The target was a VRR-NUC domain-containing protein.

Target sequence: MDEESRIERHLRVSVKKMGGMAVKFTSPGLDGVPDRIVLLPGRKIAFVELKAPGKKPRPLQEKRMRQLMSLGFPVYVIDGVEQIGGVLDEICAT

Starting minibinder: MKELIEALEDAIKRLEKRIKENPKEDLGYDGSIEVEVEAVDVEEDDDDEVTKTPTLKKGGKFSFAQFILKGLKSLLKFLKKKLAAQ

Co-folded model of the target and the binder:
């Protein structure tokens, strides 16, 4: 299992423990869109981009994240398992 | 599951309001739209495979906001179907 897949699994498990759901959101007709949606109780929703450690979003992915944020959606990039808890806490605080 | 559906419904409602208030804001057409938006299953959770996706043909103009809205509505339909099948 590669590092990105390990991060994905930890995210999915952690979100489920909080009563939420992490869903793969595939958008082949529009390149660069974050491929995960996190839903949490309390009407919380966020888009999440998973990256292998040390990898950064491509310029087009950054554009899509900015577009999503301008529409009112929180967007996060996770490239380490240690980041998951903090990101989920932030989503819950919104 | 109902709380998660509510979260998604709330997000869709907010996005629809934004689109209505700014109907031409995102006319940035990027030259082509590939054909599929999919919500795909989560491997080790109790989620089922999602088989229904919206499809768009090349040459159509489609705002970014409308594309996201379509994807969220597809996901909502999937979650409601999953809830109804329990």
């Amino acid at each position: 299992m590669d590092e990105e897949s390990r991060i994905e699994r930890h995210l999915r498990v952690s979100v489920k423990k909080m009563g939420g759901m992490a869903v793969k959101f595939t958008s082949p007709g529009l390149d660069g869109v974050p491929d995960r949606i996190v839903l949490l109780p309390g009407r919380k929703i966020a888009f999440v981009e998973l990256k292998a450690p040390g990898k950064k979003p491509r310029p087009l992915q950054e554009k899509r994240m900015r577009q999503l944020m301008s529409l009112g959606f929180p967007v996060y990039v996770i490239d380490g398992v240690e980041q998951i808890g903090g990101v989920l806490d932030e989503i819950c605080a919104t | 599951m109902k709380e998660l559906i509510e979260a998604l419904e709330d997000a869709i409602k907010r996005l629809e309001k934004r689109i209505k208030e700014n109907p031409k804001e995102d006319l940035g057409y990027d030259g082509s739209i590939e054909v599929e938006v999919e919500a795909v299953d989560v491997e080790e959770d109790d989620d089922d495979e999602v088989t229904k996706t919206p499809t768009l043909k090349k040459g159509g103009k489609f705002s970014f906001a409308q594309f996201i809205l379509k994807g969220l509505k597809s996901l909502l339909k999937f979650l409601k179907k999953k809830l109804a099948a329990q």

All structures and binding effects described here were inferred by computation, not observed in experiments.

The first candidate combined A7T, D26Y and G31W and ranked better than the start, becoming the working design. In helix 1, A7 had rested against target R43, whereas threonine's hydroxyl could hydrogen-bond to the backbone of target L40 and R43. Y26 reached target S70 and L71, and W31 found no stable partner. The pose also shifted, so no single swap could be credited.

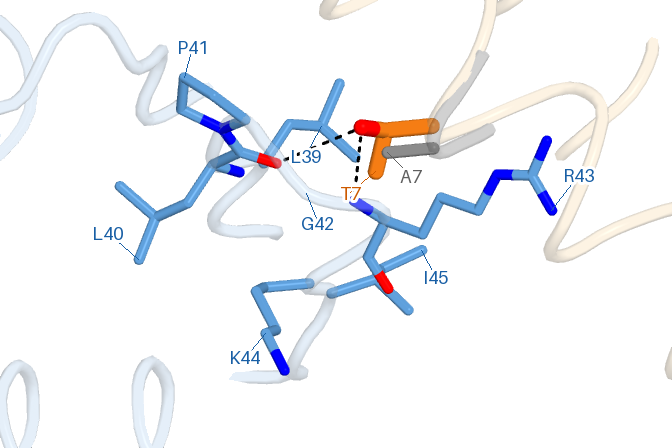
A7T beside target L40, R43 and K44, with the old side chain gray, the new one orange and target residues blue. The close-ups each come from a single predicted structure, whose polar contacts are dashed; only those that persist from model to model count as bonds in the text.

E49D ranked level with the working design and was not kept. Neither acidic side chain made lasting contact with the target from strand 2.

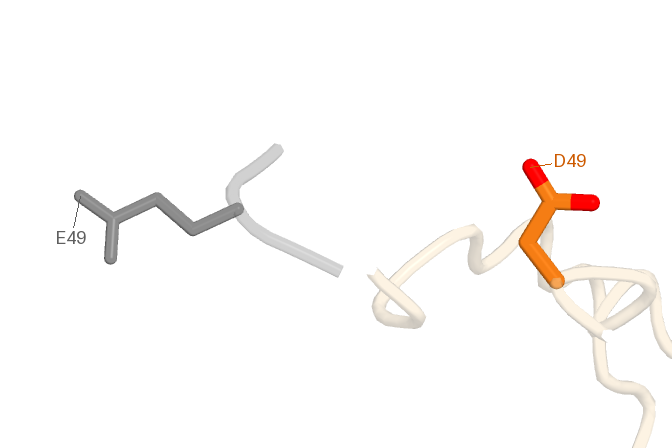
E49D, with the old binder laid onto the new pose and no target residue near enough to draw.

K52L outperformed the working design in silico and was carried forward. Lysine had made no steady contact, but leucine lay against target V23 and F25, and its backbone hydrogen-bonded to that of target K24 and T26. A nonpolar side chain probably helped strand 2 settle along this target strand.

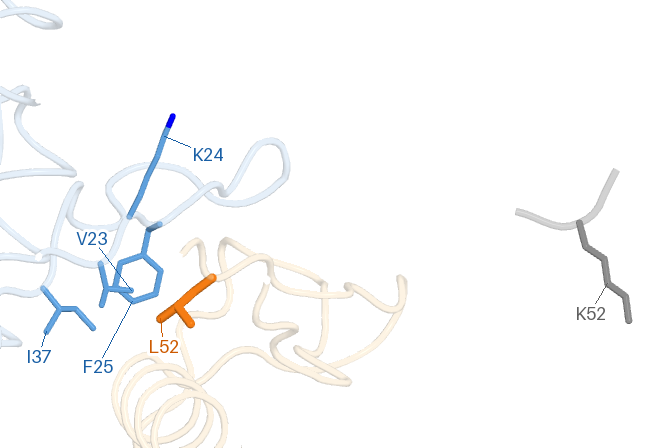
K52L near target V23, K24 and F25, with the old binder laid onto the new pose.

With E49D, P54I and K58P together, the next candidate ranked better and became the working design. E49 now sat near the like charge of target E8, while the shorter D49 formed salt bridges with target R12 and R36. Unlike proline, I54 had a backbone NH to offer, and it paired with target T26 while covering target F25. P58 made no stable contact. The swaps' separate contributions were unresolved.

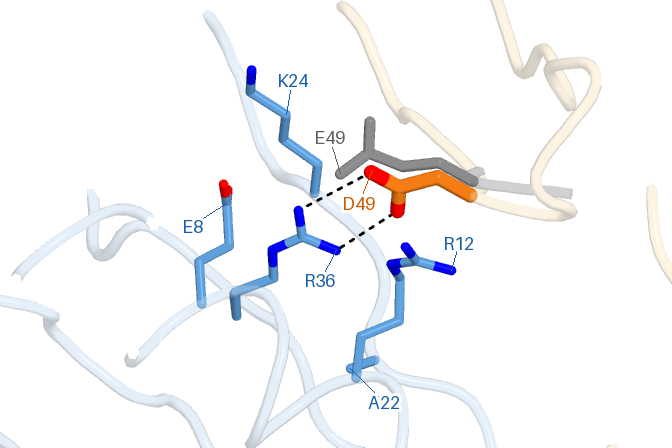
E49D among target E8, R12 and R36.

D48W underperformed in silico and was dropped. Aspartate had formed a salt bridge with target K16, whereas tryptophan only grazed target R12, and binder Y26 lost hold of target S70. A bulky, uncharged ring probably suited this basic patch poorly.

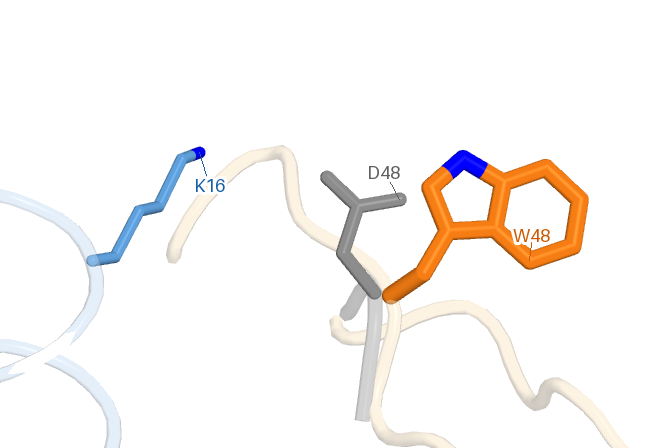
D48W beside target K16.

Combining V50G, A65Y and L79A gave a candidate that ranked far worse. G50 kept its backbone pairing but had no side chain to cover target M21 and V23. In helix 3, A79 no longer reached target M21, and Y65 only brushed target L71, where alanine had fitted. Lost hydrophobic packing was a likely cause, though no swap was isolated.

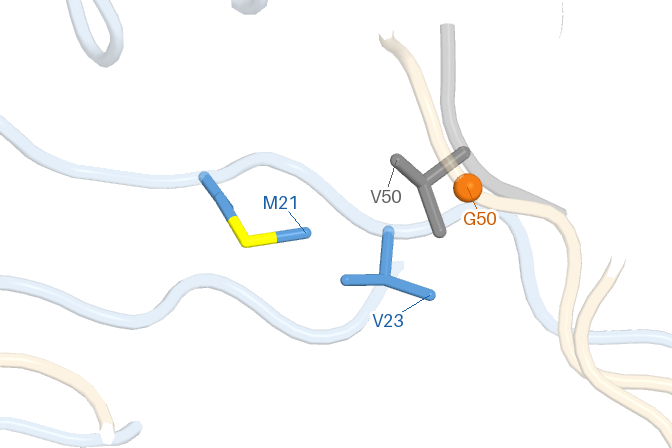
V50G next to target M21 and V23.

R18K, L52Q and A65M together underperformed by a wide margin in silico. K18 lost arginine's hydrogen bond to the backbone of target S70, while Q52 still met target F25 and M65 still met target L71. With so much retained, the contacts explained little, although glutamine's amide may have suited the nonpolar surface less well.

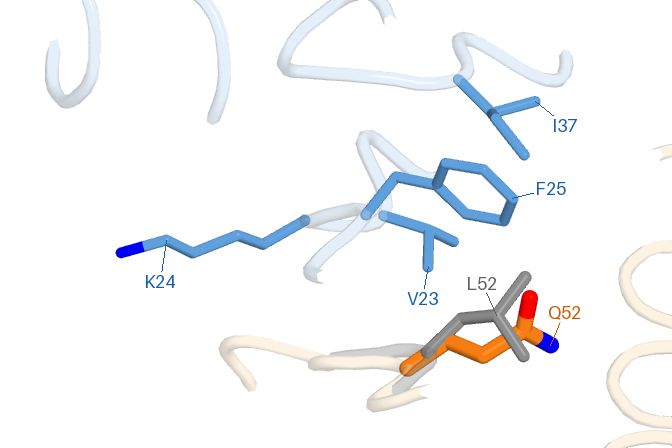
L52Q near target V23, F25 and I37.

L15I left the ranking essentially unchanged and was not adopted. Both isomers nestled against target L71 and F73, suggesting that this patch accepted either branching pattern.

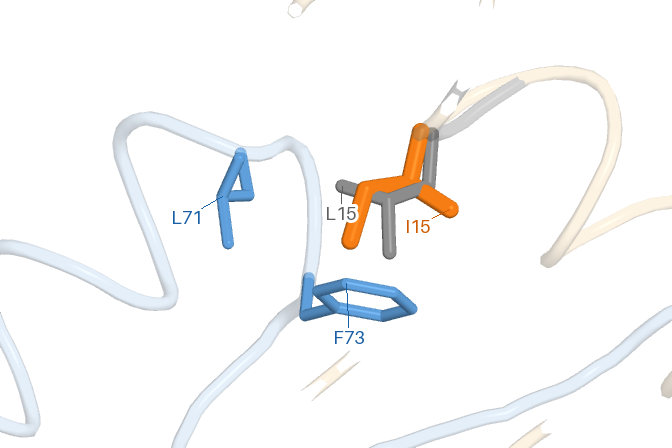
L15I beside target L71 and F73.

A candidate carrying Y26G, F62M and L83E ranked on a par with the working design, which stayed in place. Glycine gave up tyrosine's hydrogen bonds to target S70 and its packing against target L71, so these appeared dispensable, unless other changes compensated. Binder positions 62 and 83 had no steady contacts before or after.

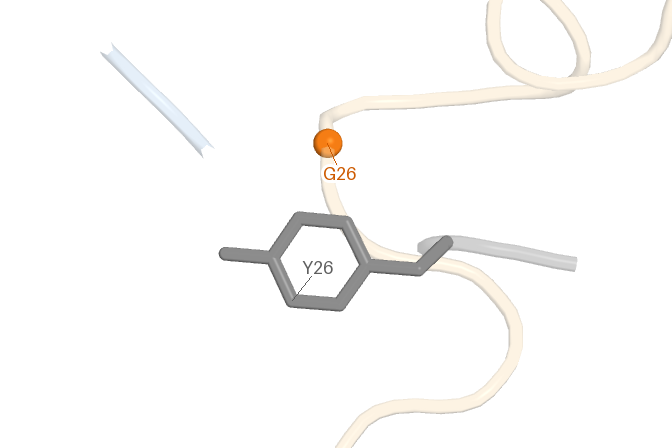
Y26G, with the old binder laid onto the new pose and no target residue within drawing range.

The swaps T7E, D30Y and L52I ranked far worse as a set. E7 hydrogen-bonded to the target backbone at G42 and R43 instead of L40 and R43, and neighbouring helix 1 residues lost their packing against target L39, R43 and I45. Y30 gained contact with target K63 and Q67, and I52 preserved the strand pairing. A less well seated helix 1 was one possible explanation.

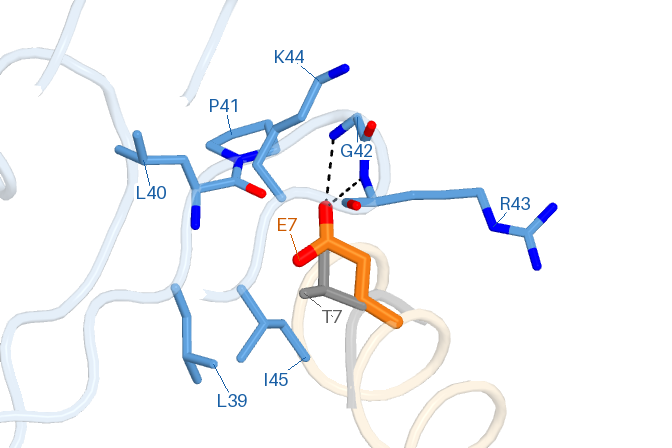
T7E along target L39 to I45.

T53F made no appreciable difference to the ranking and was left out. Phenylalanine leaned on target T26, which threonine had only skimmed, but covering this small polar residue apparently added little.

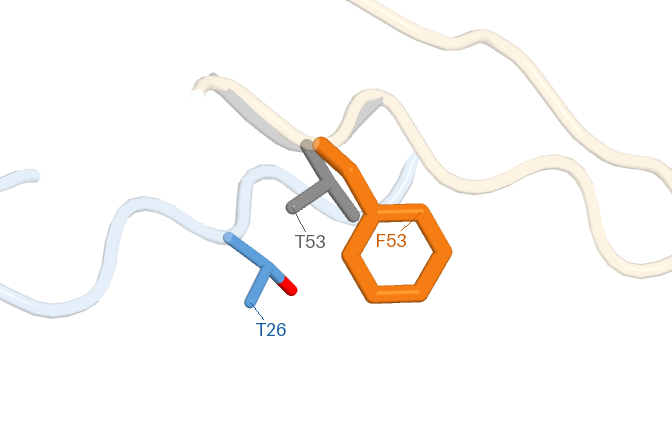
T53F beside target T26.

When L4V, T7F and D10A were made together, the candidate heavily underperformed in silico. L4 had spanned target G20, M21 and L39 to P41, of which valine reached only L39. F7 could not make threonine's hydrogen bonds, and A10 lost the salt bridge to target R43. Any of these losses could have contributed.

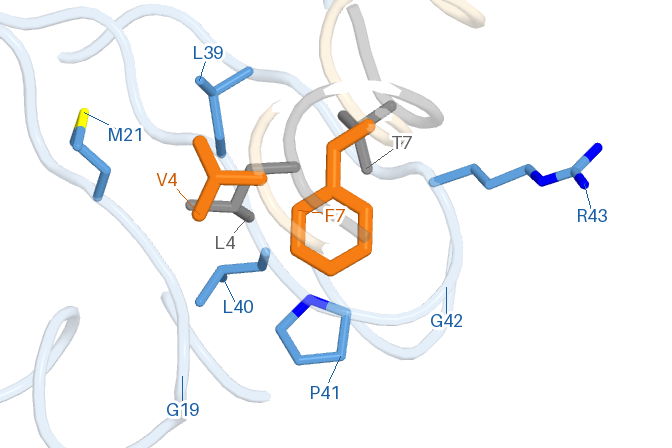
T7F and L4V near target M21, L39, P41 and R43.

V50L with F67I ranked about the same as the working design, and neither was retained. L50 reproduced valine's contacts with target M21 and V23. F67 had touched target F25, S27, L30 and V33, while isoleucine kept only L30, so a smaller hydrophobic residue seemed tolerable in this pairing.

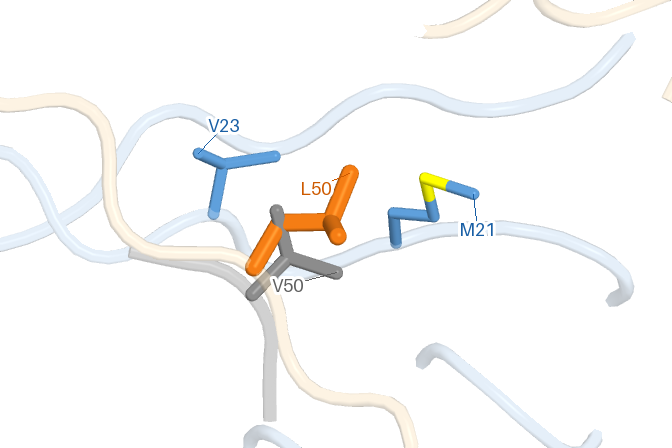
V50L against target M21 and V23.

The pair L4K and R14H also tied roughly with the working design and was set aside. Lysine still lay along target G20, M21 and L39 and hydrogen-bonded to the backbone of target G19, its long aliphatic stem perhaps standing in for leucine. R14 had been marginal to the interface, and H14 made no lasting contact.

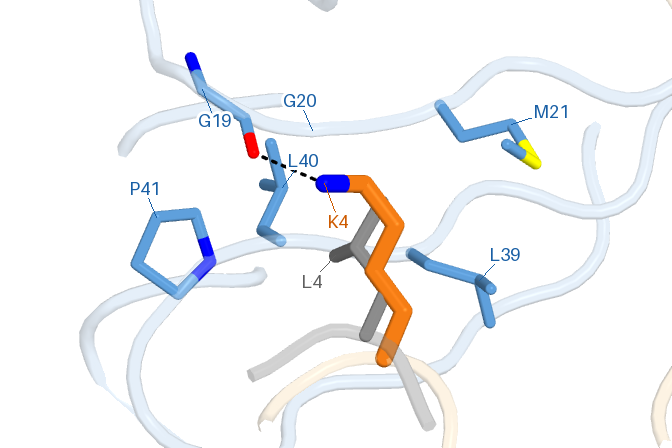
L4K near target G19, G20, M21 and L39.

Y26R, L52Y and F64H produced a candidate that ranked far worse. F64 had sat among target L30, R64, Q67 and L68. The more polar histidine hydrogen-bonded to target Q67 but lost the leucines, a plausible cost. However, R26 and binder W31 also lost contact with target S70 and L71, and Y52 added bulk at target F25, leaving the cause uncertain.

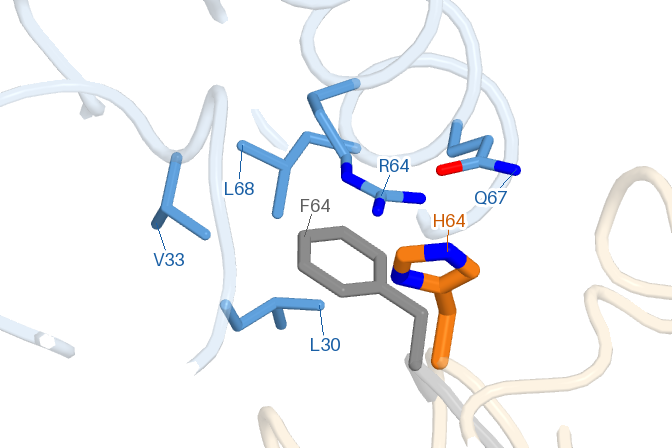
F64H among target L30, R64, Q67 and L68.

Together, D10P, D49T and F67Q underperformed in silico. P10 lost the salt bridge to target R43 and placed a helix-breaking residue in helix 1. T49 exchanged salt bridges with target R12 and R36 for a hydrogen bond to R12. Q67 bonded to target S27 but left the nonpolar target residues F25, L30 and V33. The new hydrogen bonds seemingly did not offset the losses.

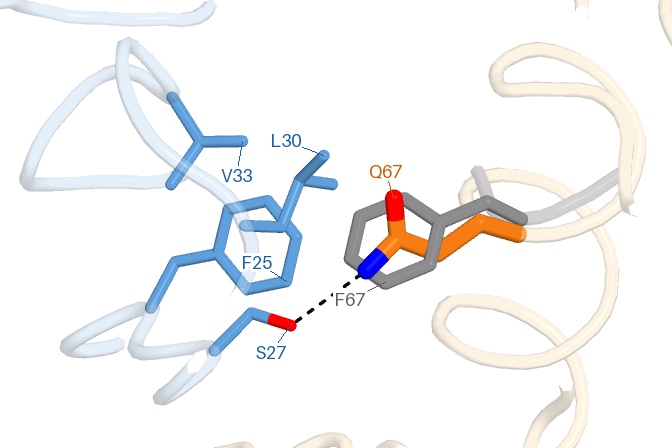
F67Q near target F25, S27, L30 and V33.

The candidate with Y29P and S32I ranked better and became the working design. Neither loop position held a steady target contact before or after, so direct interactions did not explain the result. Elsewhere, binder T53 gained packing and binder L56 a backbone hydrogen bond, both with target P28. The altered loop may have favored a longer strand pairing.

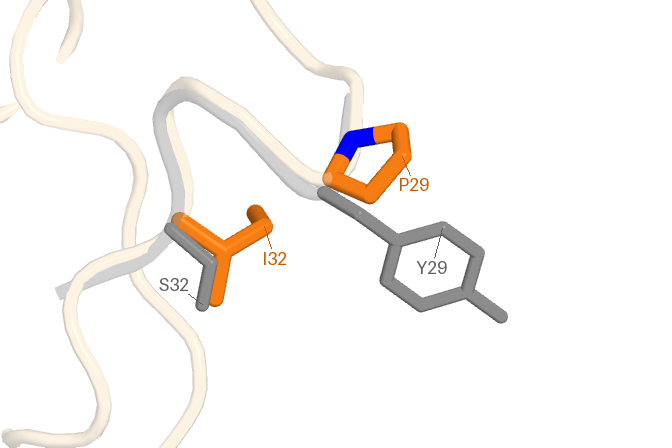
Y29P and S32I, with no target residue close enough to draw.

N22H plus L79F ranked much like the working design and did not replace it. F79 kept leucine's contact with target M21 and added target L39, but binder L4 lost its own contact with that methionine, possibly an even trade. Binder position 22 remained without a stable partner.

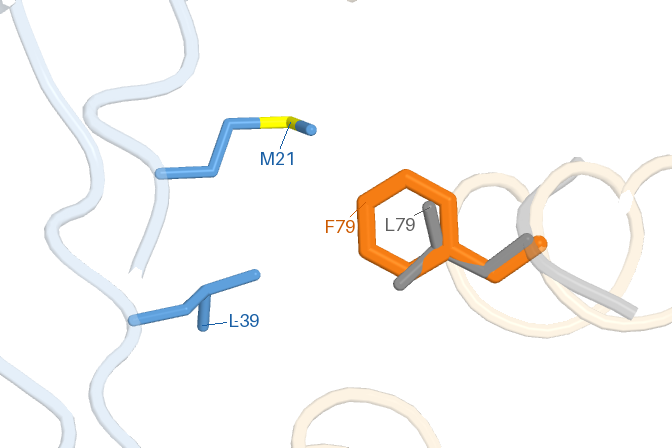
L79F beside target M21 and L39.

The best design overall carried A7T, D26Y, Y29P, G31W, S32I, E49D, K52L, P54I and K58P. It ranked far better than the start, with a confidently predicted interface.

Final sequence: MKELIETLEDAIKRLEKRIKENPKEYLGPDWIIEVEVEAVDVEEDDDDDVTLTITLKPGGKFSFAQFILKGLKSLLKFLKKKLAAQ

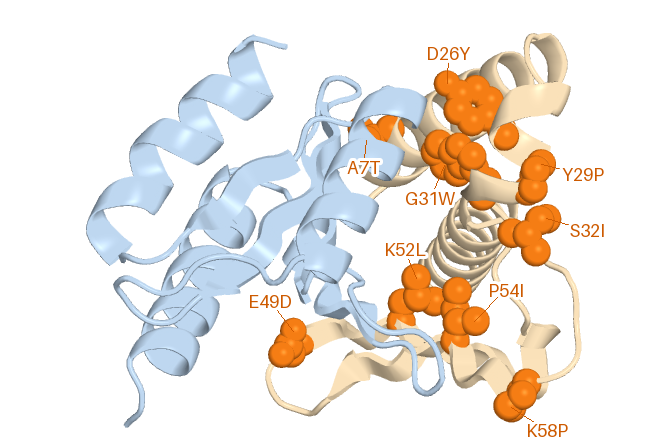
The final complex, with the target pale blue, the binder pale orange and side chains that differ from the start as orange spheres.

The predictions favored a binder strand, spanning positions 50 to 56, paired backbone to backbone with target K24 to P28. Aliphatic side chains at binder positions 50, 52 and 54 covered target M21 and F25, and K52L was the only swap to improve the ranking alone. Aspartates at binder positions 48 and 49 complemented target K16, R12 and R36.

In helix 1, the favored arrangement had a long side chain at position 4, threonine at 7 bonding to the target backbone, aspartate at 10 facing target R43, and leucine or isoleucine at 15 against target L71 and F73. Helix 3 supplied nonpolar packing through F64, a small A65, and sizeable hydrophobic residues at 67 and 79. Binder P29 and I32 appeared to help indirectly as a pair, while positions 26 and 53 seemed permissive.

The predictions disfavored tryptophan at binder position 48. On evidence from combined swaps only, they also argued against stripping side chains from 50 and 79, enlarging 65, making 52, 64 or 67 more polar, and replacing T7 or D10.